# Minibinder substitutions against a glutathione-dependent peroxiredoxin

A proline in a helical stretch stood out at the site, with side chains from the binder's second helix gathered around it. The target was a glutathione-dependent peroxiredoxin from Pseudomonadota, and the binder was a three-helix design of 63 residues. The structures and binding effects described here, however plausible, were computed and not measured.

Target sequence: MSISKGDRLPDATLAGMGTDGPEAVDLGQRLKGRKVVIFAVPGAYTPTCHSAHVPSFIRTKADFDAKGVDEVICLSVNDPFVMQSWGEATGASAAGITMLGDPEAGFTKAIGMDFSAPPAGLIDRSRRYAMLVEDGAVTLLHAEENPGACEVSAGEALLAAI

Starting design: VPRTLEELQELAEAAIRRFLREEGLTSRDGWEDAYRRFLARYGRELRDADPYFVVGSFQRMLQ

Predicted structure:
């Protein structure tokens, strides 16, 4: 069953890169009492994710902050080493965007946002979406029907709905 | 001048339409094999296009 507006996000352990190497990130704890934007991409470094989706959240980061968003998280089914490297390459980390991985696709599958296309070599990838989460509850959800398109899930589109 | 994401998307959609017309495909039955044949024929032309867009568009246009 896919996550919908009004649902609570499930508990999950995501992967981040701490100062001393990979670290587990308790998503439930991260979301508690906070206003958080999560946007997810099918894969780090891929053309639309790299050239459109992340830049749209870099452009809008300050505006989200001004609206009381406590954190903007970029999520992908990748390991934390890839996510750290990609955050540096895009400038997302310098802009204050938190780069997290879901390396086993556990969270992604739990919310029904996974997809696979084996003949394309794509297994357990995330659909493209952006959401606003308030104290663990999804209050806005903009999901792309085509995971390769970046339209409704762009930073500007989510910002306009807040 | 590098091609934009929009230009690459249009290239991908045109290639998919051409392939589906050439093969006479109208349903998603057997789409995986059809996609492998599509890539064999058009993959080089689409090497700069976003693979998530290409496969997503292929599935959507085949329905």
């Amino acid at each position: 069953m896919s996550i919908s507006k009004g649902d609570r996000l499930p508990d999950a352990t995501l992967a981040g890169m701490g100062t001393d190497g990979p670290e587990a990130v308790d998503l439930g704890q991260r979301l508690k009492g906070r206003k958080v934007v999560i946007f997810a991409v099918p894969g780090a470094y891929t053309p639309t994710c790299h050239s459109a989706h992340v830049p749209s959240f870099i452009r809008t980061k300050a505006d989200f902050d001004a609206k009381g968003v406590d954190e903007v998280i970029c999520l992908s089914v990748n390991d934390p080493f890839v996510m750290q490297s990609w955050g540096e390459a895009t400038g997302a980390s310098a802009a204050g965007i938190t780069m997290l991985g879901d390396p086993e696709a556990g969270f992604t599958k739990a919310i029904g946002m996974d997809f696979s296309a084996p003949p394309a070599g794509l297994i357990d990838r995330s659909r493209r979406y952006a959401m606003l989460v308030e104290d663990g509850a999804v209050t806005l959800l903009h999901a792309e029907e085509n995971p390769g398109a970046c339209e409704v899930s762009a930073g500007e589109a989510l910002l306009a709905a807040i | 001048v590098p091609r934009t994401l929009e230009e690459l998307q249009e290239l991908a959609e045109a290639a998919i339409r051409r392939f589906l017309r050439e093969e006479g495909l109208t349903s998603r039955d057997g789409w995986e094999d059809a996609y492998r044949r599509f890539l064999a024929r058009y993959g080089r032309e689409l090497r700069d296009a976003d693979p998530y867009f290409v496969v997503g568009s292929f599935q959507r246009m085949l329905q």

Mutant 1. Y52L replaced a tyrosine in binder helix 3 that hydrogen-bonded to the backbone of target Pro42 and lay against Pro42, Thr46, Phe115, Leu122 and Arg125. The mutant was predicted to bind neither more strongly nor more weakly than the starting design, which was retained. Leucine still reached target Pro42, Thr46 and Leu122. Elsewhere, binder Tyr35 left target Ala120, while binder Glu32 met target Pro118 and binder Gln59 hydrogen-bonded to the target's Ser116 backbone. Gains and losses may have balanced.

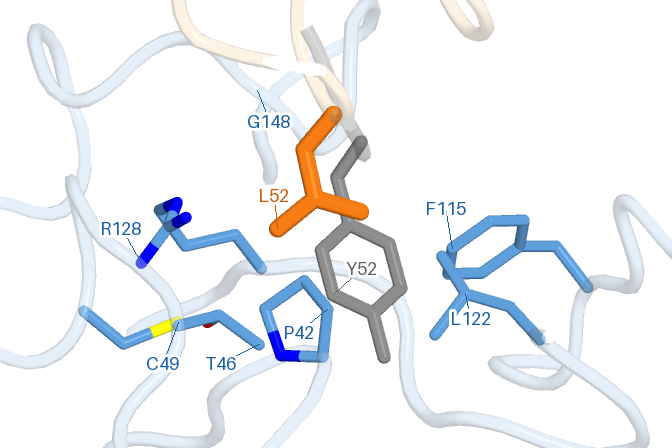
Y52L near target Pro42, Thr46, Phe115 and Leu122, with the old side chain gray, the new one orange and target residues blue. Dashes in these pictures mark polar contacts in a single prediction; the description keeps to bonds found in a majority of the models.

Mutant 2. L5F and D50E altered binder residues resting on target Pro47, the aspartate also hydrogen-bonding to Thr48, while E32K and Y35E altered helix 2 residues beside target Pro119. Predicted affinity decreased relative to the starting design. The binder could not be placed reliably, and no single substitution could be blamed.

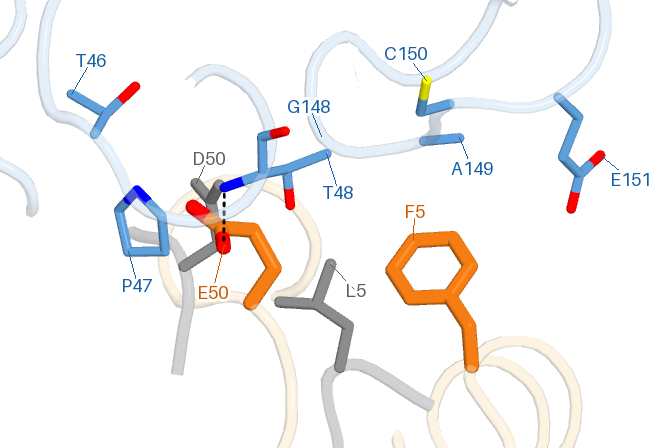
D50E and L5F with target Thr46, Pro47, Thr48 and Gly148.

Mutant 3. D50R changed only the binder's loop aspartate, which touched target Pro47 and hydrogen-bonded to both the backbone and side chain of Thr48. The mutant performed worse than the starting design in the predictions. Its position was uncertain, but a long, positive arginine was probably a poor replacement for a short hydrogen-bond acceptor.

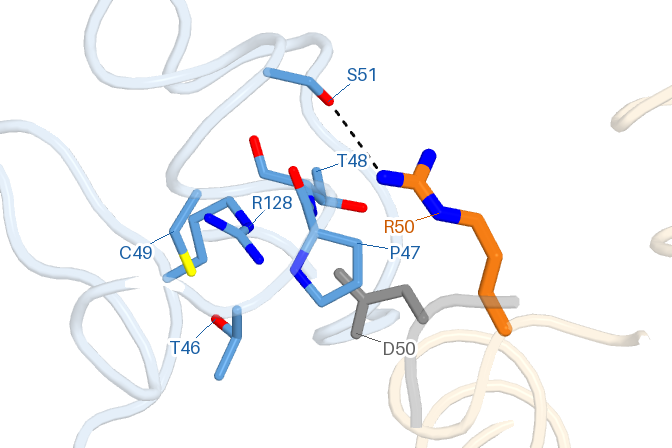
D50R with target Pro47, Thr48 and Arg128.

Mutant 4. F53Y, G56E, S57A and R60S all fell in binder helix 3. Phe53 had rested on target Gly148, Gly56 and Arg60 had bordered target Asn146, and Ser57 had hydrogen-bonded to that asparagine. Modelled binding was about as strong as for the starting design, which stayed in place. The serine's bond and the arginine's contact disappeared, but the new tyrosine and glutamate together covered target Asn146, Pro147 and Gly148. Binder Asp50 and Pro51 also gained contact with target Thr48 and Pro47, respectively, so added packing may have compensated.

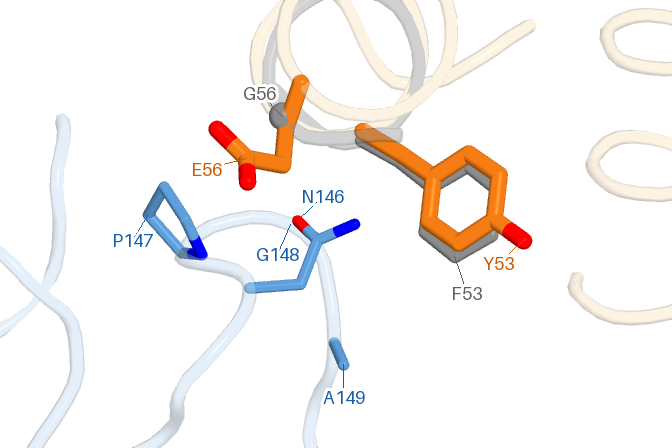
F53Y and G56E with target Asn146, Pro147 and Gly148.

Mutant 5. R36M removed the charge from a binder helix 2 side chain that leaned on target Pro119. Computed affinity fell below that of the starting design. No dependable bound arrangement emerged. Although methionine can pack against proline, the arginine may have contributed something beyond its hydrocarbon stem.

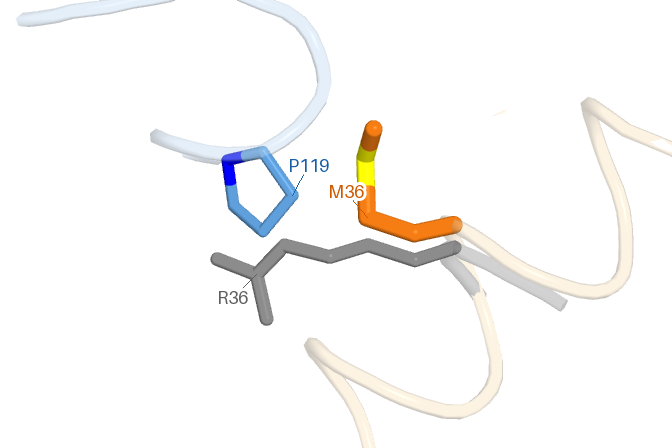
R36M with target Pro119.

Mutant 6. E32F put an aromatic ring in place of the binder's helix 2 glutamate, another neighbour of target Pro119. This mutant was predicted to perform worse than the starting design. Its placement was unresolved. Aromatic rings often stack well on proline, but this position may have needed a flexible or acidic side chain.

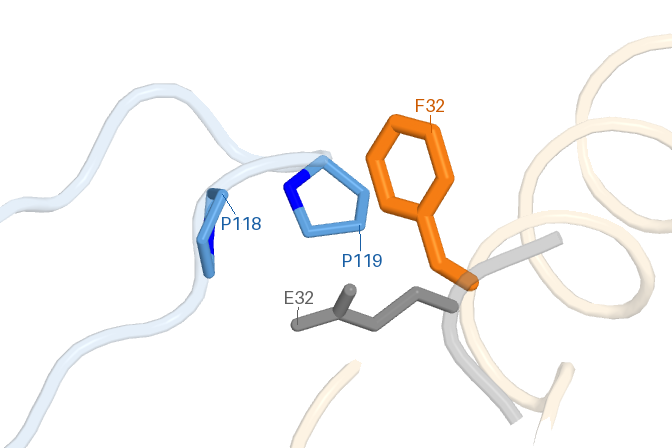
E32F with target Pro118 and Pro119.

Mutant 7. R60Q exchanged the binder's helix 3 arginine, which lay against target Asn146, for a shorter, neutral amide. The mutant was predicted to be a stronger binder than the starting design and became the best design so far. Glutamine only grazed target Glu145 and Asn146, so the contacts did not explain the gain.

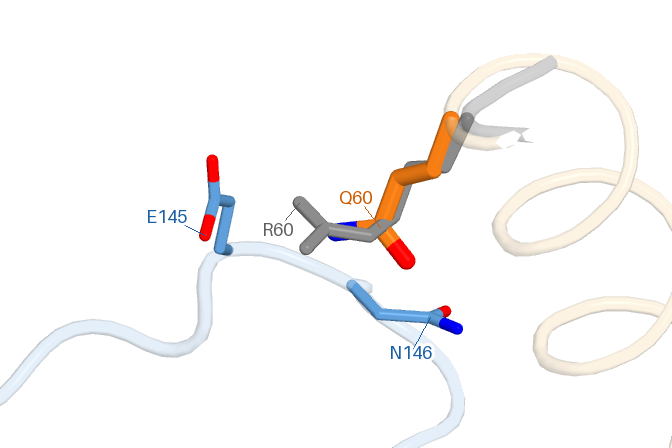
R60Q with target Glu145 and Asn146.

Mutant 8. Q9L changed a binder helix 1 residue that brushed target Gly148, and Q60H changed the newly adopted glutamine near target Glu145 and Asn146. With the R60Q design as reference, expected affinity decreased. The modelled complex was too uncertain to suggest which substitution mattered.

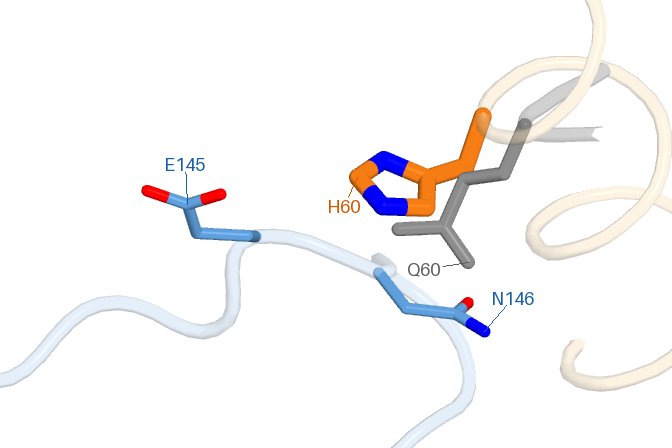
Q60H with target Glu145 and Asn146.

Mutant 9. L8N altered a binder helix 1 residue with no lasting target contact, and Y52N replaced the tyrosine lying among target Pro42, Thr46, Phe115, Leu122 and Arg125. In the predictions, the pair performed far better than the best design so far, and both were carried forward. Binder Asn52 touched target Pro42 and formed a hydrogen bond to Thr46, while binder Asn8 stayed off the interface. A small amide may have suited the threonine's hydroxyl better than a bulky ring did, although neither substitution was tried alone.

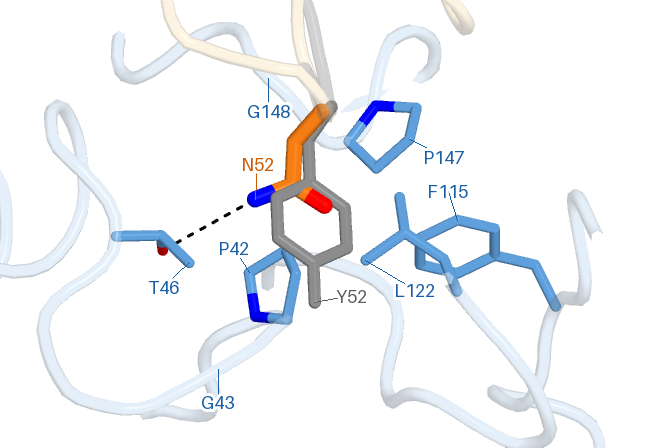
Y52N with target Pro42, Thr46, Phe115 and Leu122.

Mutant 10. E32Y replaced the binder glutamate beside target Pro119, and F53Q replaced the ring on target Gly148. Built from mutant 9, this was predicted to be by far the weaker binder. It had no well-defined position on the target. Glycine leaves backbone exposed for a flat ring to cover, so losing the phenylalanine was one plausible cause and losing the glutamate another.

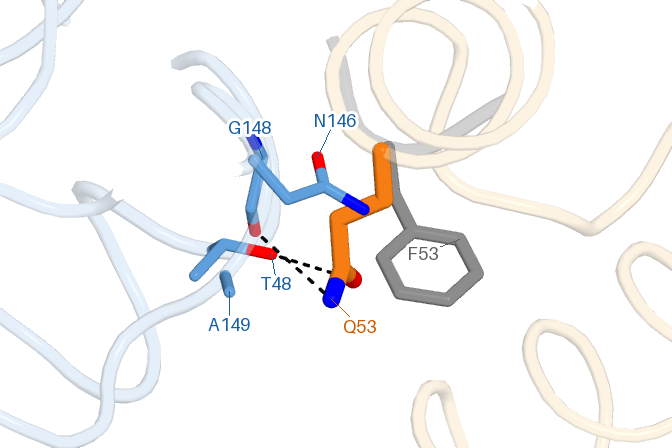
F53Q with target Thr48, Asn146 and Gly148.

Mutant 11. L5F, E32Y, Y35Q and F53V spanned all three binder helices. The leucine had touched target Pro47 and Thr48, the glutamate Pro119, the tyrosine Pro119 and Ala120, and the phenylalanine Gly148. Predicted affinity dropped sharply from that of the best design so far. New contacts could not be assigned, perhaps because several parts of the interface were disturbed at once.

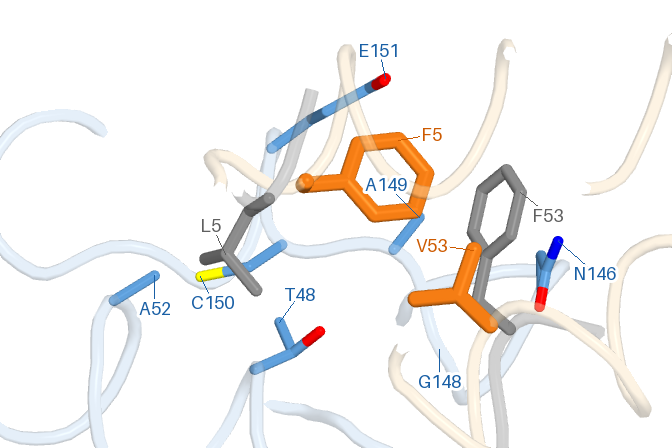
L5F and F53V, overlaid on the earlier design's pose, with target Thr48, Ala52 and Gly148.

Mutant 12. S57N enlarged the binder's helix 3 serine, which hydrogen-bonded to target Asn146. The mutant was computed to perform far worse than the best design so far. The new asparagine lost the bond and only skimmed target Asn146. Since mutant 4 had tolerated alanine here alongside other changes, the added bulk may have mattered as well as the missing bond.

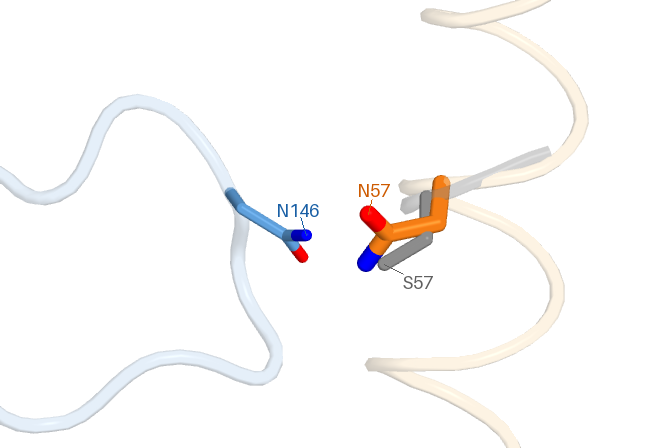
S57N with target Asn146.

Mutant 13. E13K, L39M, P51M and Q59L lay at or beyond the rim of the interface. Binder Glu13 in helix 1 and Gln59 in helix 3 had no persistent target contact. Binder Leu39 in helix 2 had grazed target Pro119, and binder Pro51 in helix 3 had grazed target Pro47 and Leu122. The mutant was predicted to bind more strongly than mutant 9, and all four substitutions were kept. Of the new side chains, only Met51 reached the target, lightly, at Ala120, while binder Gln60 gained a hydrogen bond to target Asn146. The benefit may therefore have been indirect, through a small adjustment of the helices.

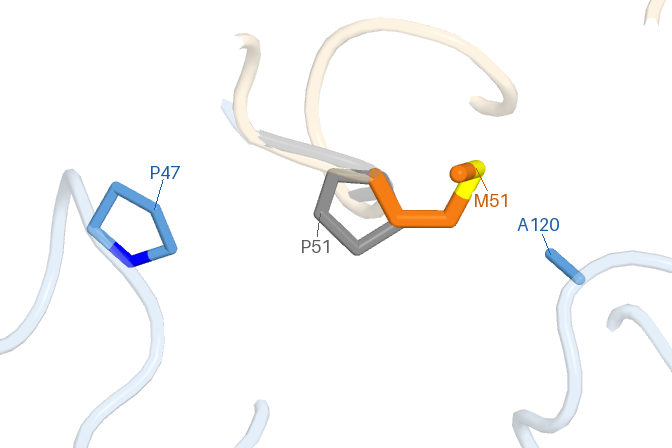
P51M with target Pro47 and Ala120.

Mutant 14. L5M and D50E made conservative changes to the binder leucine against target Pro47 and Thr48 and to the aspartate hydrogen-bonded to Thr48. Relative to mutant 13, modelled affinity decreased greatly. No trustworthy complex was obtained. Together with mutants 2 and 3, this suggested that the aspartate's exact reach mattered, although the methionine could also have contributed.

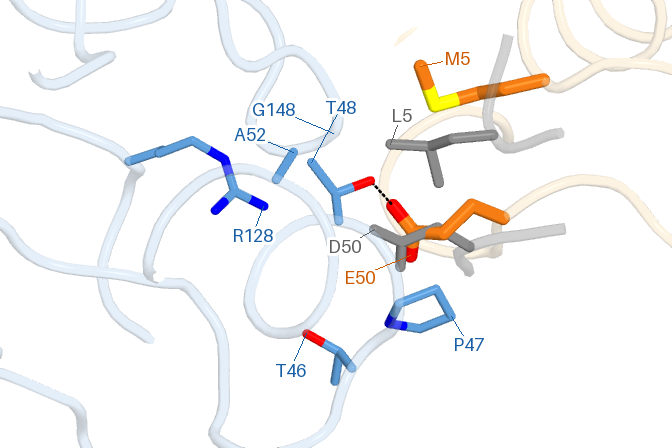
D50E and L5M with target Thr46, Pro47 and Thr48.

Mutant 15. W31F and Y35V shrank binder aromatics that together covered target Ala117, Pro119 and Ala120. N52L removed the amide bonded to target Thr46, and F53S removed the ring on target Gly148. The mutant was predicted to fare far worse than the best design so far. Its binding geometry was unsettled, with the loss of aromatic surface and of the amide both possible causes.

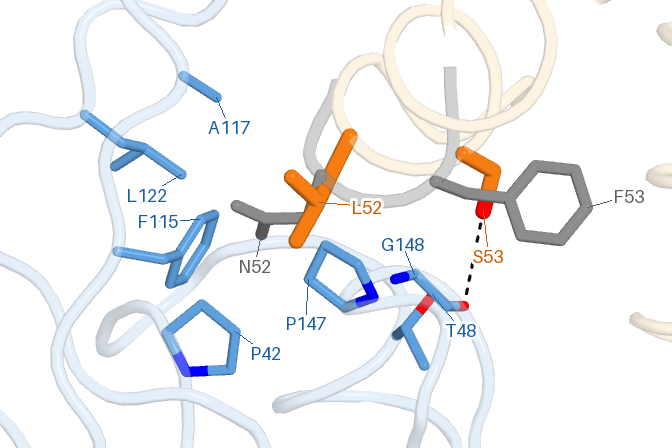
N52L and F53S with target Pro42, Leu122 and Gly148.

Mutant 16. F53H and S57I changed the binder's helix 3 partners of target Gly148 and Asn146, respectively. The mutant was expected to be a much weaker binder than the best design so far. Its contacts could not be read with confidence. Isoleucine could not supply the serine's side-chain hydrogen bond, and histidine offered a smaller, more polar ring, so either might have hurt.

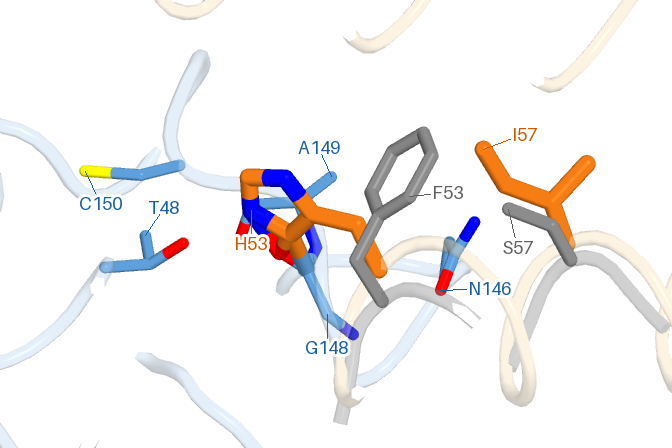
F53H and S57I with target Asn146, Gly148 and Ala149.

Mutant 17. E32T shortened the binder glutamate, by then against both target Pro118 and Pro119, and N52K replaced the asparagine at target Pro42 and Thr46. Computed affinity fell steeply compared with the best design so far. The binder found no clear seat. Lysine may have been too long and charged for the asparagine's place, and branched threonine may have suited helix 2 poorly.

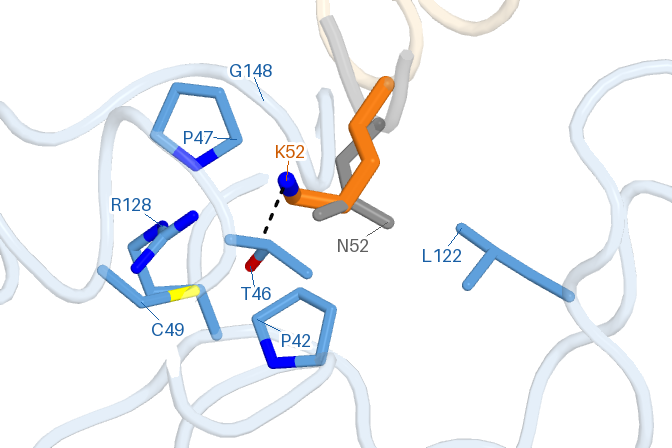
N52K with target Pro42, Thr46 and Arg128.

Mutant 18. E32Y replaced the same glutamate on target Pro118 and Pro119, while S57T added a methyl group to the binder serine bonded to target Asn146. In the predictions, the mutant performed far worse than the best design so far. Yet tyrosine still met both prolines and threonine kept the hydrogen bond, leaving the loss unexplained by the contacts.

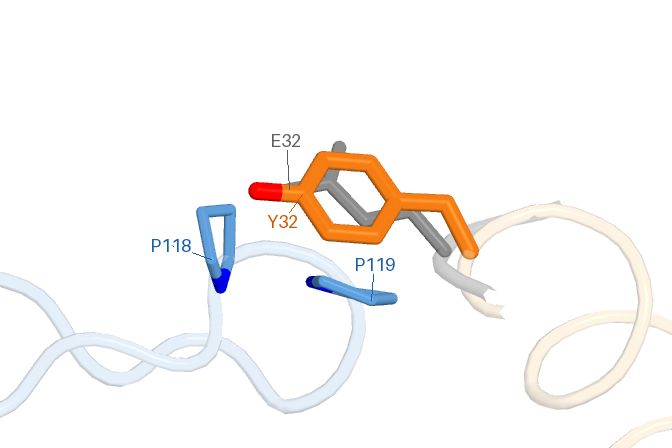
E32Y with target Pro118 and Pro119.

Mutant 19. L5Q changed the binder leucine on target Pro47 and Thr48, and K13E reverted a position away from the interface. G56E and S57A changed the glycine near target Asn146 and Pro147 and the serine bonded to Asn146. The mutant was predicted to bind far more weakly than the best design so far. No reliable placement resulted. Mutant 4 had tolerated G56E and S57A, which pointed to the helix 1 substitutions or to the different surrounding sequence.

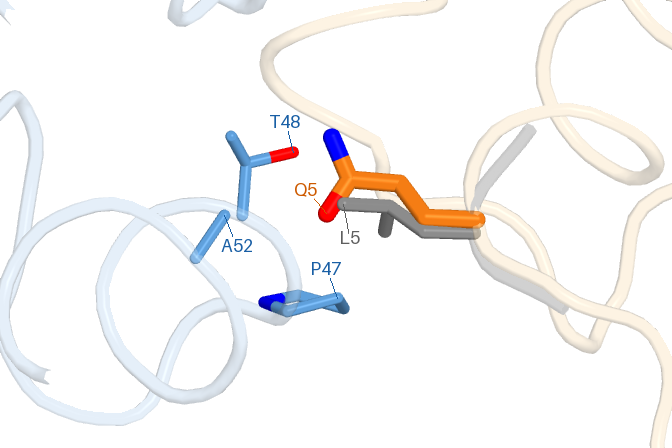
L5Q, overlaid on the earlier design's pose, with target Pro47, Thr48 and Ala52.

The best design overall was mutant 13, carrying L8N, E13K, L39M, P51M, Y52N, Q59L and R60Q. It was predicted to bind far better than the starting design, and its interface was modelled with confidence.

Final design: VPRTLEENQELAKAAIRRFLREEGLTSRDGWEDAYRRFMARYGRELRDADMNFVVGSFLQMLQ

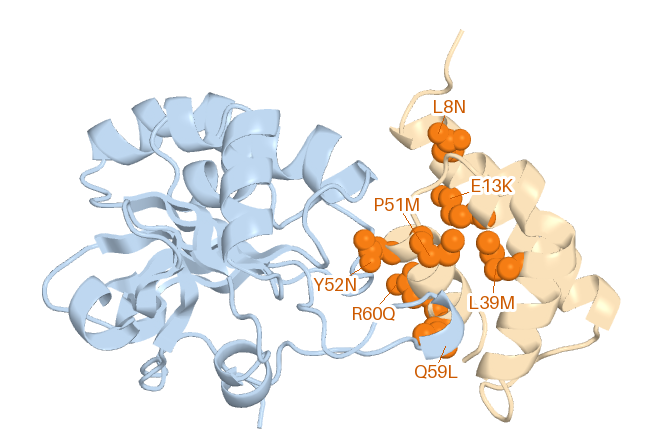
The whole final complex, with the target pale blue, the binder pale orange and side chains that differ from the start as orange spheres.

Around target Pro119, the predictions favored keeping binder helix 2 with aromatic Trp31 and Tyr35 and long, charged Glu32 and Arg36, while binder Val55 covered nearby target Ala117 and Ala120. Replacing either charged residue alone with a hydrophobic one lowered predicted affinity, and every mutant that changed Glu32 lost ground.

Along target Pro42 to Thr48, the predictions favored short hydrogen-bonding side chains, with binder Asp50 facing target Thr48 and binder Asn52 facing target Thr46, although the latter's gain came jointly with L8N. Binder Leu5 supplied nonpolar packing beside them. Longer residues at binder position 50 always accompanied weaker predicted binding.

At the target loop from Asn146 to Gly148, the predictions favored a phenylalanine-like ring at binder position 53, a small serine at 57 and a neutral glutamine at 60, the last two hydrogen-bonding to Asn146. They disfavored every mutant that enlarged Ser57 or removed the six-membered ring at 53, though that ring was only ever changed in combination.